The target is a bacterial PilZ domain-containing protein, or possibly a single domain of it. The site of interest is a patch of beta strands and connecting loops, where small nonpolar side chains lie among acidic and other polar ones.

Target sequence: MDKNRLIPGRRYLHVRQCMIGGILHEAERWIRCVDVTATGAVFSRDYEAPFELTDAQIARELREGHDR

The binder is a 125-residue nanobody, which starts as: QVQLVETGGGLVQAGGSLRLSCAASGRLLSDTAFAWFRQAPGTEREFVALIFHAGNAFYADSVKGRFVISRDNDKNMAYLQMNSLKSEDTAIYYCGAIEPGAGRNYFAAEDYDYWGQGTQVTVSS

A model of the two together, with the target as the first chain:
């Protein structure tokens, strides 16, 4: 998704590939936008330690959703 | 290049309140986050609260519901409102600032770029 559409406080669907039992799967999780930075944006899940996704990861891996 | 100065510490009775202030001066990036850590004698610095530039805040479980972090981005100030204070809250409180980046752990004191000198908070029973 376009980084410029991020709104701090809203949740977004994070989609990434992972290996489970040697089989490639797409994993989906809801993450909350915490802040927008010069190089990406900061996210959190369930008040866990915040983490950054880069501009490239946001464009490729993040989806808008209906969950707030 | 960045200086942080804490104020507002002191002696207070259990159940009381204090408000800490952190003034930042120098060149501070606009996406910098502020945090409060505390350290009691014989322990390591412990995460207390964190606030990002957009105003989203995170708290240690031990202070949730009692402490409120806030910031004034125009003044480069961060604040910690401490309510319902307990004797276990007695510590030196440090204001820290961290520039966001890949691999940063915002709850770990060793990842912070700038620190204040600390202010003593003492809670008596």
């Amino acid at each position: 998704m376009d980084k410029n559409r991020l709104i701090p406080g809203r949740r977004y669907l994070h989609v990434r590939q992972c290996m489970i039992g040697g089989i490639l799967h797409e994993a989906e999780r809801w993450i909350r936008c915490v802040d927008v930075t010069a190089t990406g944006a900061v996210f959190s899940r369930d008040y866990e330690a915040p983490f950054e996704l880069t501009d490239a990861q946001i464009a490729r891996e993040l989806r808008e959703g209906h969950d707030r | 290049q960045v200086q942080l100065v804490e104020t507002g510490g002191g002696l207070v009775q259990a159940g009381g309140s204090l408000r800490l202030s952190c003034a930042a001066s120098g060149r501070l990036l606009s996406d910098t986050a502020f945090a409060w850590f505390r350290q009691a004698p014989g322990t390591e610095r412990e995460f207390v609260a964190l606030i990002f530039h957009a105003g989203n805040a995170f708290y240690a479980d031990s202070v949730k519901g009692r402490f409120v972090i806030s910031r004034d981005n125009d003044k480069n100030m961060a604040y910690l409102q401490m309510n319902s204070l307990k004797s276990e809250d007695t510590a030196i409180y440090y204001c820290g600032a961290i520039e966001p980046g890949a691999g940063r752990n915002y709850f770990a004191a060793e990842d912070y770029d700038y620190w204040g000198q600390g202010t003593q908070v003492t809670v008596s029973s």

Every structure here is a computer model, and every effect on binding is predicted from those models rather than measured. Residues are numbered sequentially along each chain, not by an antibody scheme. Each mutant is compared with the parent sequence, meaning the best design so far.

At the outset, the nanobody's CDR2 loop covers target Val34 and Asp35, CDR1 reaches target Thr37 and Ala38, and CDR3 runs past target Pro50 and Glu52.

Is a mutant carrying F58Y, A102G, F107Y and A108S affinity-enhancing, affinity-reducing or neutral?

Prediction: Affinity-reducing. In the parent sequence, Phe58 in CDR2 and Phe107 in CDR3 both lean on target Pro50, while Ala102 and Ala108 make little or no contact. The mutant cannot be placed reliably on the target, so the cause stays open.

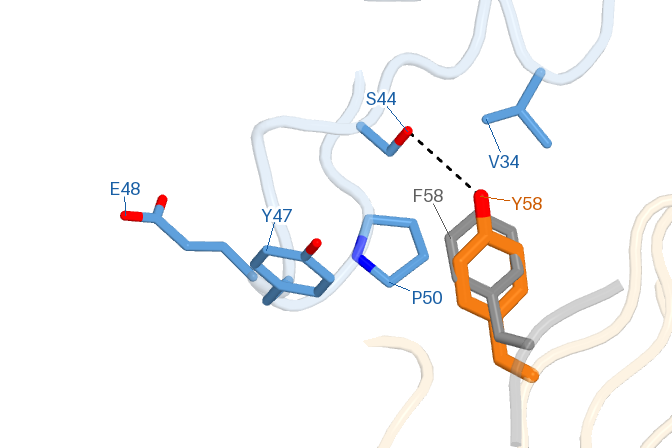
F58Y, with the old side chain in gray, the new one in orange and target residues, including Val34, Ser44 and Pro50, in blue. Each close-up shows one of several predicted models, with close polar atoms joined by dashes; the text follows the consensus of the predictions, so the two can differ.

Is A54R likely to make the binder stickier?

Prediction: No, likely less sticky. Ala54 in CDR2 nestles against target Pro8 and Asp35, hydrogen-bonding to the latter through its backbone. Arginine might seem a natural partner for aspartate, but no convincing complex emerges, perhaps because it is too long for this spot.

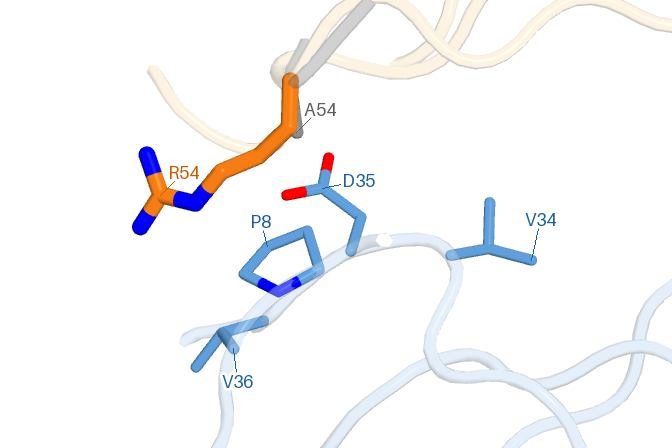
A54R beside target Pro8, Val34 and Asp35.

What happens to binding when the binder carries A102R?

Prediction: Binding probably improves. Ala102 in CDR3 only grazes target Glu52, whereas Arg102 makes a backbone hydrogen bond to it, and binder Tyr106 gains a bond to the same glutamate. Opposite charges may help, though no salt bridge appears. This mutant becomes the parent sequence.

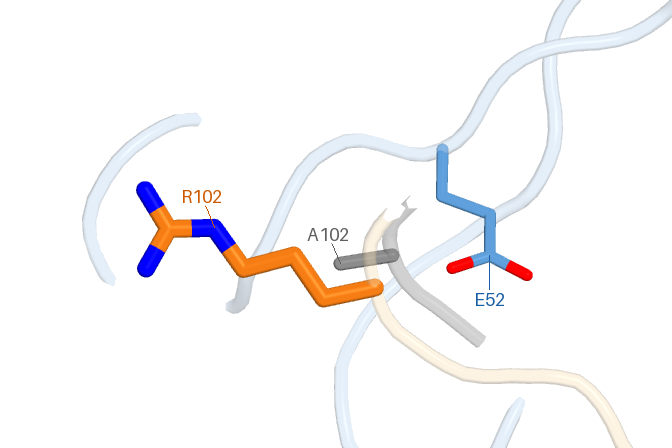
A102R beside target Glu52.

In what direction, if any, would D31I move binding?

Prediction: Downward. Asp31 in CDR1 rests on target Thr37 and hydrogen-bonds to the backbone of Ala38. Isoleucine's side chain cannot make that bond and finds no lasting contact. Binder Ala54 also loses its packing against target Asp35.

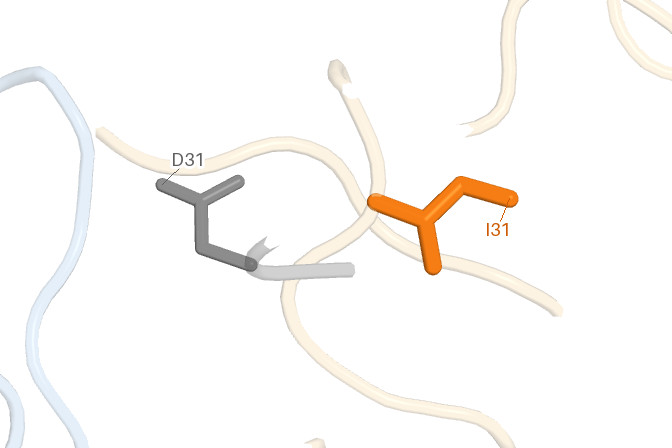
D31I, with the old binder laid onto the new pose and no target residue near enough to draw.

What do F58L, P100K, Y106R and F107L together do to the interaction?

Prediction: They loosen it greatly. Three binder rings that meet target Pro50 disappear, along with the proline resting on target Thr37. Losing so much nonpolar surface is a plausible cause, but the mutant has no dependable pose to inspect.

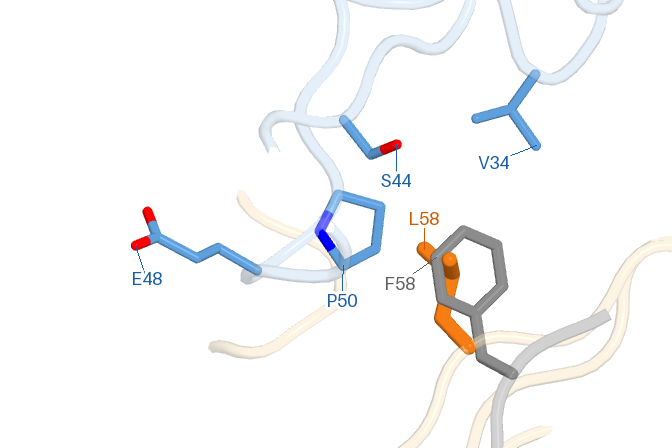
F58L near target Val34, Ser44 and Pro50.

Does combining D31T, F58Y, R102F and F107P enhance affinity, reduce it or leave it alone?

Prediction: It reduces affinity sharply. The changes affect residues that hydrogen-bond to target Ala38 and Glu52, plus two rings against target Pro50. How this mutant would sit is uncertain, and no single change can take the blame.

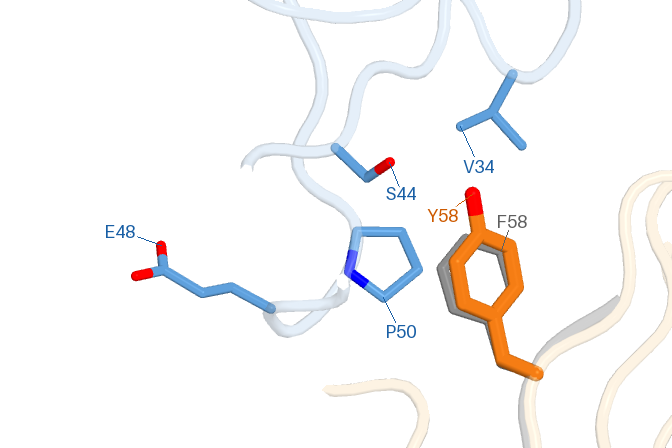
F58Y near target Val34, Ser44 and Pro50, with the mutant laid onto the earlier design's pose.

Would F58W make the binder stickier?

Prediction: No, likely less sticky. Tryptophan keeps the phenylalanine's contacts with target Val34, Ser44 and Pro50, and adds hydrogen bonds to the target backbone at Tyr47 and Glu48. The contacts do not explain the decline, a reminder that extra bonds need not mean a better design.

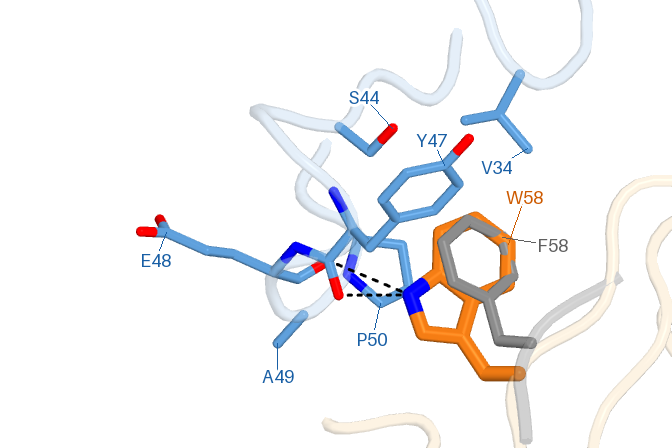
F58W among target Val34, Ser44, Tyr47, Glu48 and Pro50.

What happens to binding with F52T, N56T, P100K and F107R?

Prediction: Binding probably deteriorates badly. Binder Phe52 spans target Val34, Asp35, Val42 and Pro50, a surface threonine is probably too small to cover. The other three changes also alter contact residues, however, and no trustworthy complex is available to separate their effects.

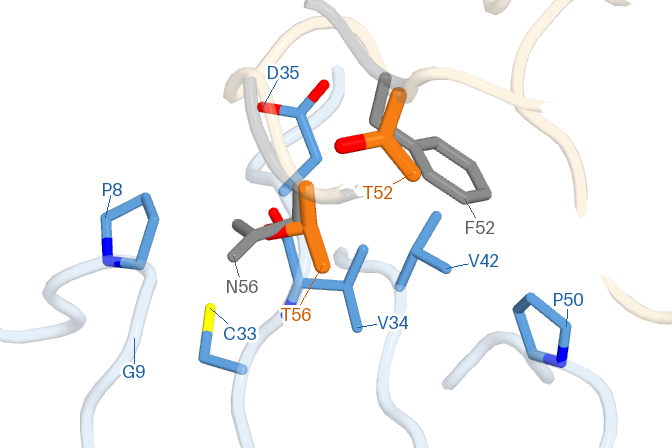
F52T and N56T near target Val34, Asp35 and Val42, with the mutant laid onto the earlier design's pose.

Which way, if any, would N56M move binding?

Prediction: Upward. Asn56 in CDR2 touches target Val34 and hydrogen-bonds to its backbone. Methionine gives up the bond but lies against both Val34 and target Arg32. Its flexible, nonpolar chain may suit the valine and the arginine's hydrocarbon stem. N56M joins A102R in the parent sequence.

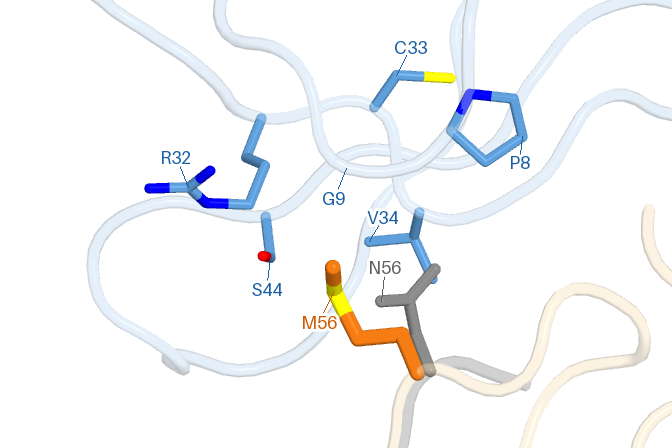
N56M beside target Arg32, Cys33 and Val34.

What does G103K do to the interaction?

Prediction: Nothing notable; the interaction holds. Gly103 in CDR3 makes a backbone hydrogen bond to target Glu52, while lysine only brushes that residue. A nearby positive charge seems insufficient by itself, and the parent sequence stays as it is.

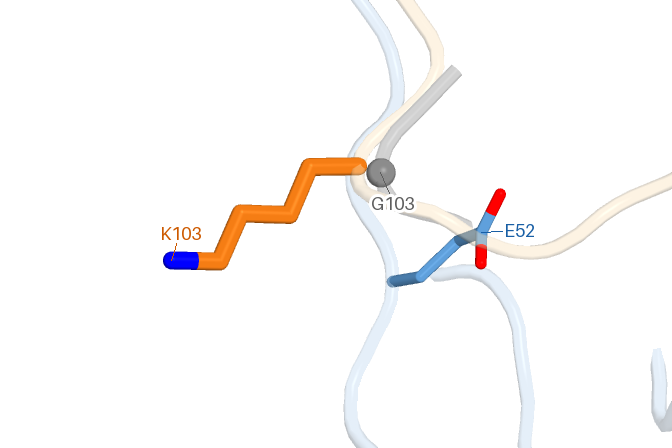
G103K beside target Glu52.

Is F107L affinity-enhancing, affinity-reducing or neutral?

Prediction: Neutral. Binder Phe107 contacts target Ala49 and Pro50, and leucine retains only Ala49. That suggests a ring is dispensable here, at least when a nonpolar side chain replaces it. The change is not kept.

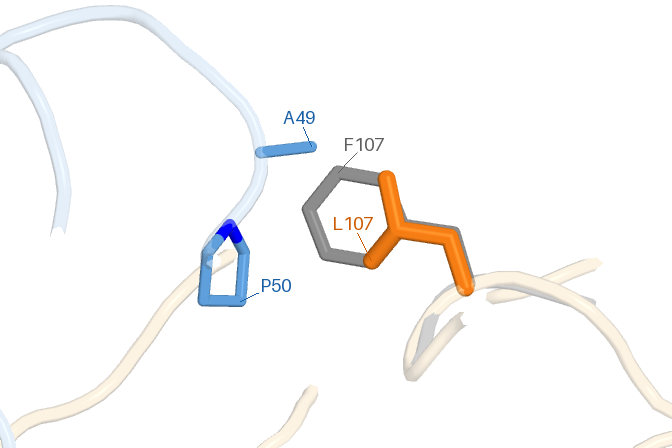
F107L beside target Ala49 and Pro50.

Are L28I, G103K, Y106F and F107Y together likely to make the binder stickier?

Prediction: Yes, likely stickier. This time binder Lys103 keeps the backbone bond to target Glu52, lies against it and hydrogen-bonds to target Gln57. Binder Arg104 adds another backbone bond to Glu52.

Binder Phe106 loses the tyrosine's bond to Glu52 but still covers that residue and target Val42 and Pro50. Binder Tyr107 stays on target Ala49 and Pro50, and position 28 makes no steady contact before or after. Since G103K alone is predicted to be neutral, the gain appears to need at least one of its companions. All four enter the parent sequence.

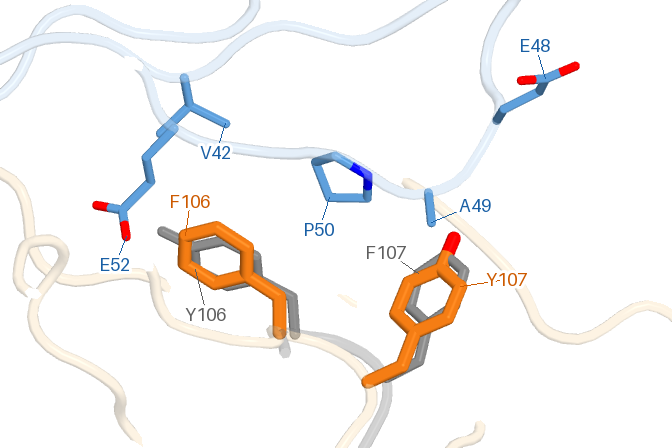
Y106F and F107Y near target Val42, Ala49, Pro50 and Glu52.

What happens to binding when the binder carries A54G?

Prediction: Binding probably deteriorates. Without alanine's methyl group, this position loses target Pro8 and its backbone bond to Asp35, which it now hardly reaches. Binder Lys103 also stops packing against target Glu52. Taken with A54R, this suggests a space that fits a small side chain.

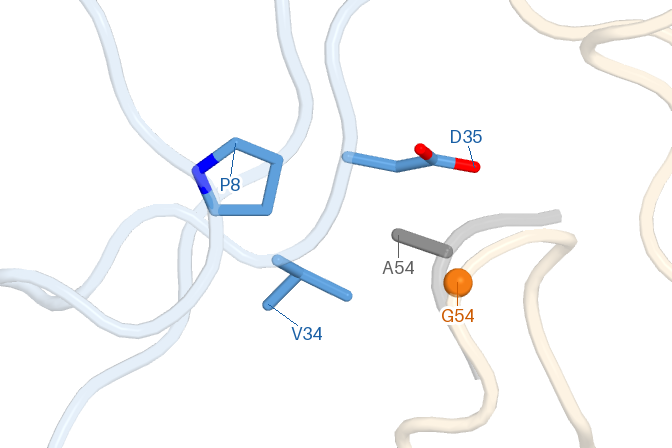
A54G beside target Pro8, Val34 and Asp35.

In what direction, if any, would D31V, G101D, F106Y and Y107H move binding?

Prediction: Steeply downward. Binder Val31 loses the hold on target Thr37 and Ala38. Binder Asp101 loses glycine's backbone bond to target Glu52, possibly through charge repulsion, and merely skims target Thr39. Binder Tyr106 packs as before, but His107 lets go of target Pro50 and Lys103 loses its bond to target Gln57. Any of these losses could contribute.

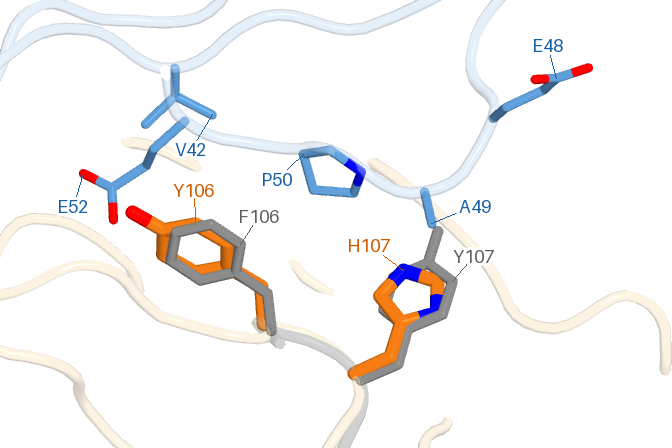
F106Y and Y107H near target Val42, Ala49, Pro50 and Glu52.

What do D31T, A54W, M56Y and G101A do to the interaction?

Prediction: They loosen it severely. In the parent sequence, positions 31, 54 and 101 hydrogen-bond to target Ala38, Asp35 and Glu52, while Met56 touches target Arg32, Val34 and Tyr47. Crowding by tryptophan is one possibility, but with four changes and no settled pose, that is only an inference.

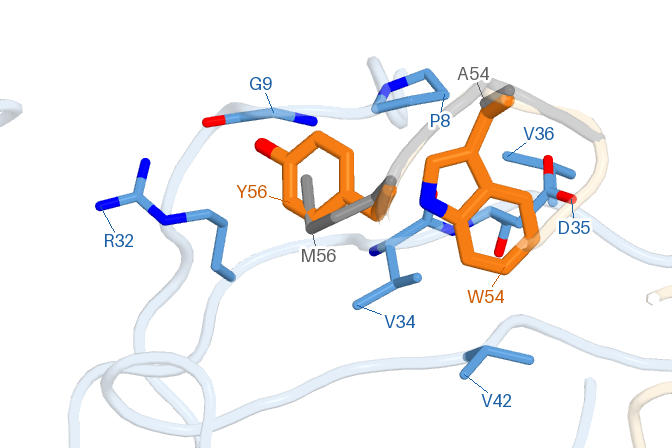
M56Y and A54W near target Pro8, Arg32, Val34 and Asp35, with the mutant laid onto the earlier design's pose.

Is the combination of M56N, F58Y, K103G and F106Y affinity-enhancing, affinity-reducing or neutral?

Prediction: Strongly affinity-reducing. Three changes restore starting residues, removing among other things the side chains that reach target Arg32 and Gln57. F58Y adds a hydroxyl to the ring lying on target Val34, Ser44, Tyr47 and Pro50. The modelled complex is too uncertain to show which matters most.

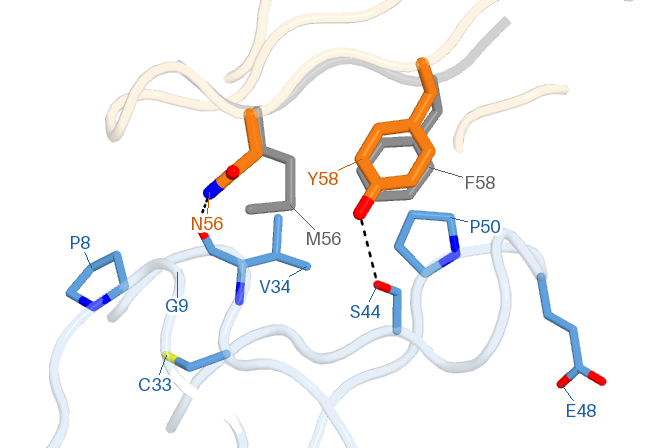
F58Y and M56N near target Val34, Ser44 and Pro50.

Is P100S likely to make the binder stickier?

Prediction: No, likely less sticky. Pro100 in CDR3 sits against target Thr37, whereas serine makes only glancing contacts there and nearby. Binder Lys103 loses its bond to target Gln57, and Arg104 its backbone bond to target Glu52. Proline's rigidity may hold the loop in shape for both.

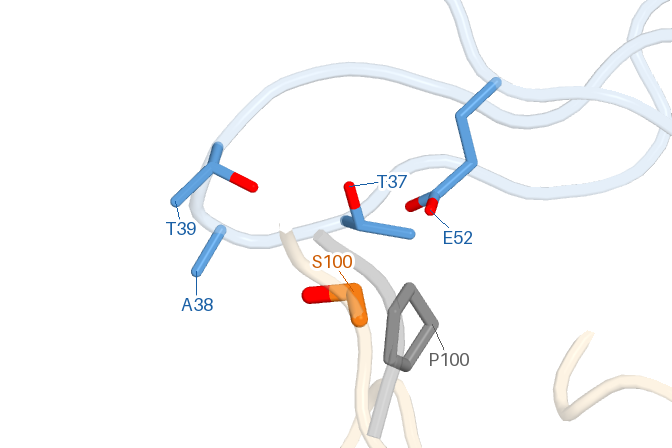
P100S near target Thr37, Ala38, Thr39 and Glu52.

What happens to binding with F106H?

Prediction: Binding probably deteriorates. Binder Phe106 covers target Val42, Pro50 and Glu52, but the smaller, more polar histidine only grazes Pro50. Binder Lys103 loses its grip on target Glu52 and Gln57 too, suggesting that the larger ring supports the surrounding loop.

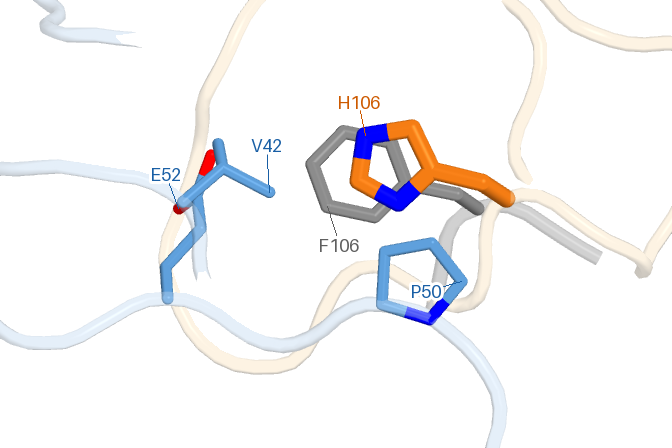
F106H near target Val42, Pro50 and Glu52.

The best design overall carries L28I, N56M, A102R, G103K, Y106F and F107Y. It is predicted to bind far better than the starting nanobody, and its interface is modelled with confidence.

Final sequence: QVQLVETGGGLVQAGGSLRLSCAASGRILSDTAFAWFRQAPGTEREFVALIFHAGMAFYADSVKGRFVISRDNDKNMAYLQMNSLKSEDTAIYYCGAIEPGRKRNFYAAEDYDYWGQGTQVTVSS

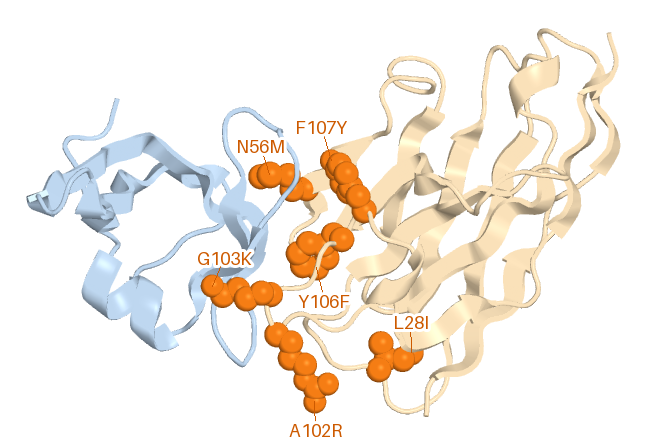
The whole final complex, with the target in pale blue, the binder in pale orange and side chains that differ from the start as orange spheres.

Against this target, the predictions favor a close-fitting, largely nonpolar CDR2. Binder Phe52 and Phe58 span target Val34 and Pro50, although Phe52 is never changed alone. Ala54 fits beside target Pro8 and, with His53, offers backbone bonds to target Asp35, while Met56 extends the packing to target Arg32. In CDR1, they favor Asp31, which can hydrogen-bond to the target backbone at Ala38.

In CDR3, they favor a loop that presents its backbone to target Glu52, here through Gly101, Lys103 and Arg104, with proline at 100 and a six-membered aromatic ring at 106. Arginine is preferred to alanine at 102, though it is not among the final contacts, and lysine at 103 features in a gain only alongside other changes. Position 107 looks more forgiving, accepting phenylalanine, leucine or tyrosine in the settings tried.

The changes to avoid, going by these predictions, are arginine or glycine at binder position 54, tryptophan at 58, a nonpolar replacement for Asp31, serine at 100 and histidine at 106. Replacing several of the main contact residues at once usually brings a large predicted loss.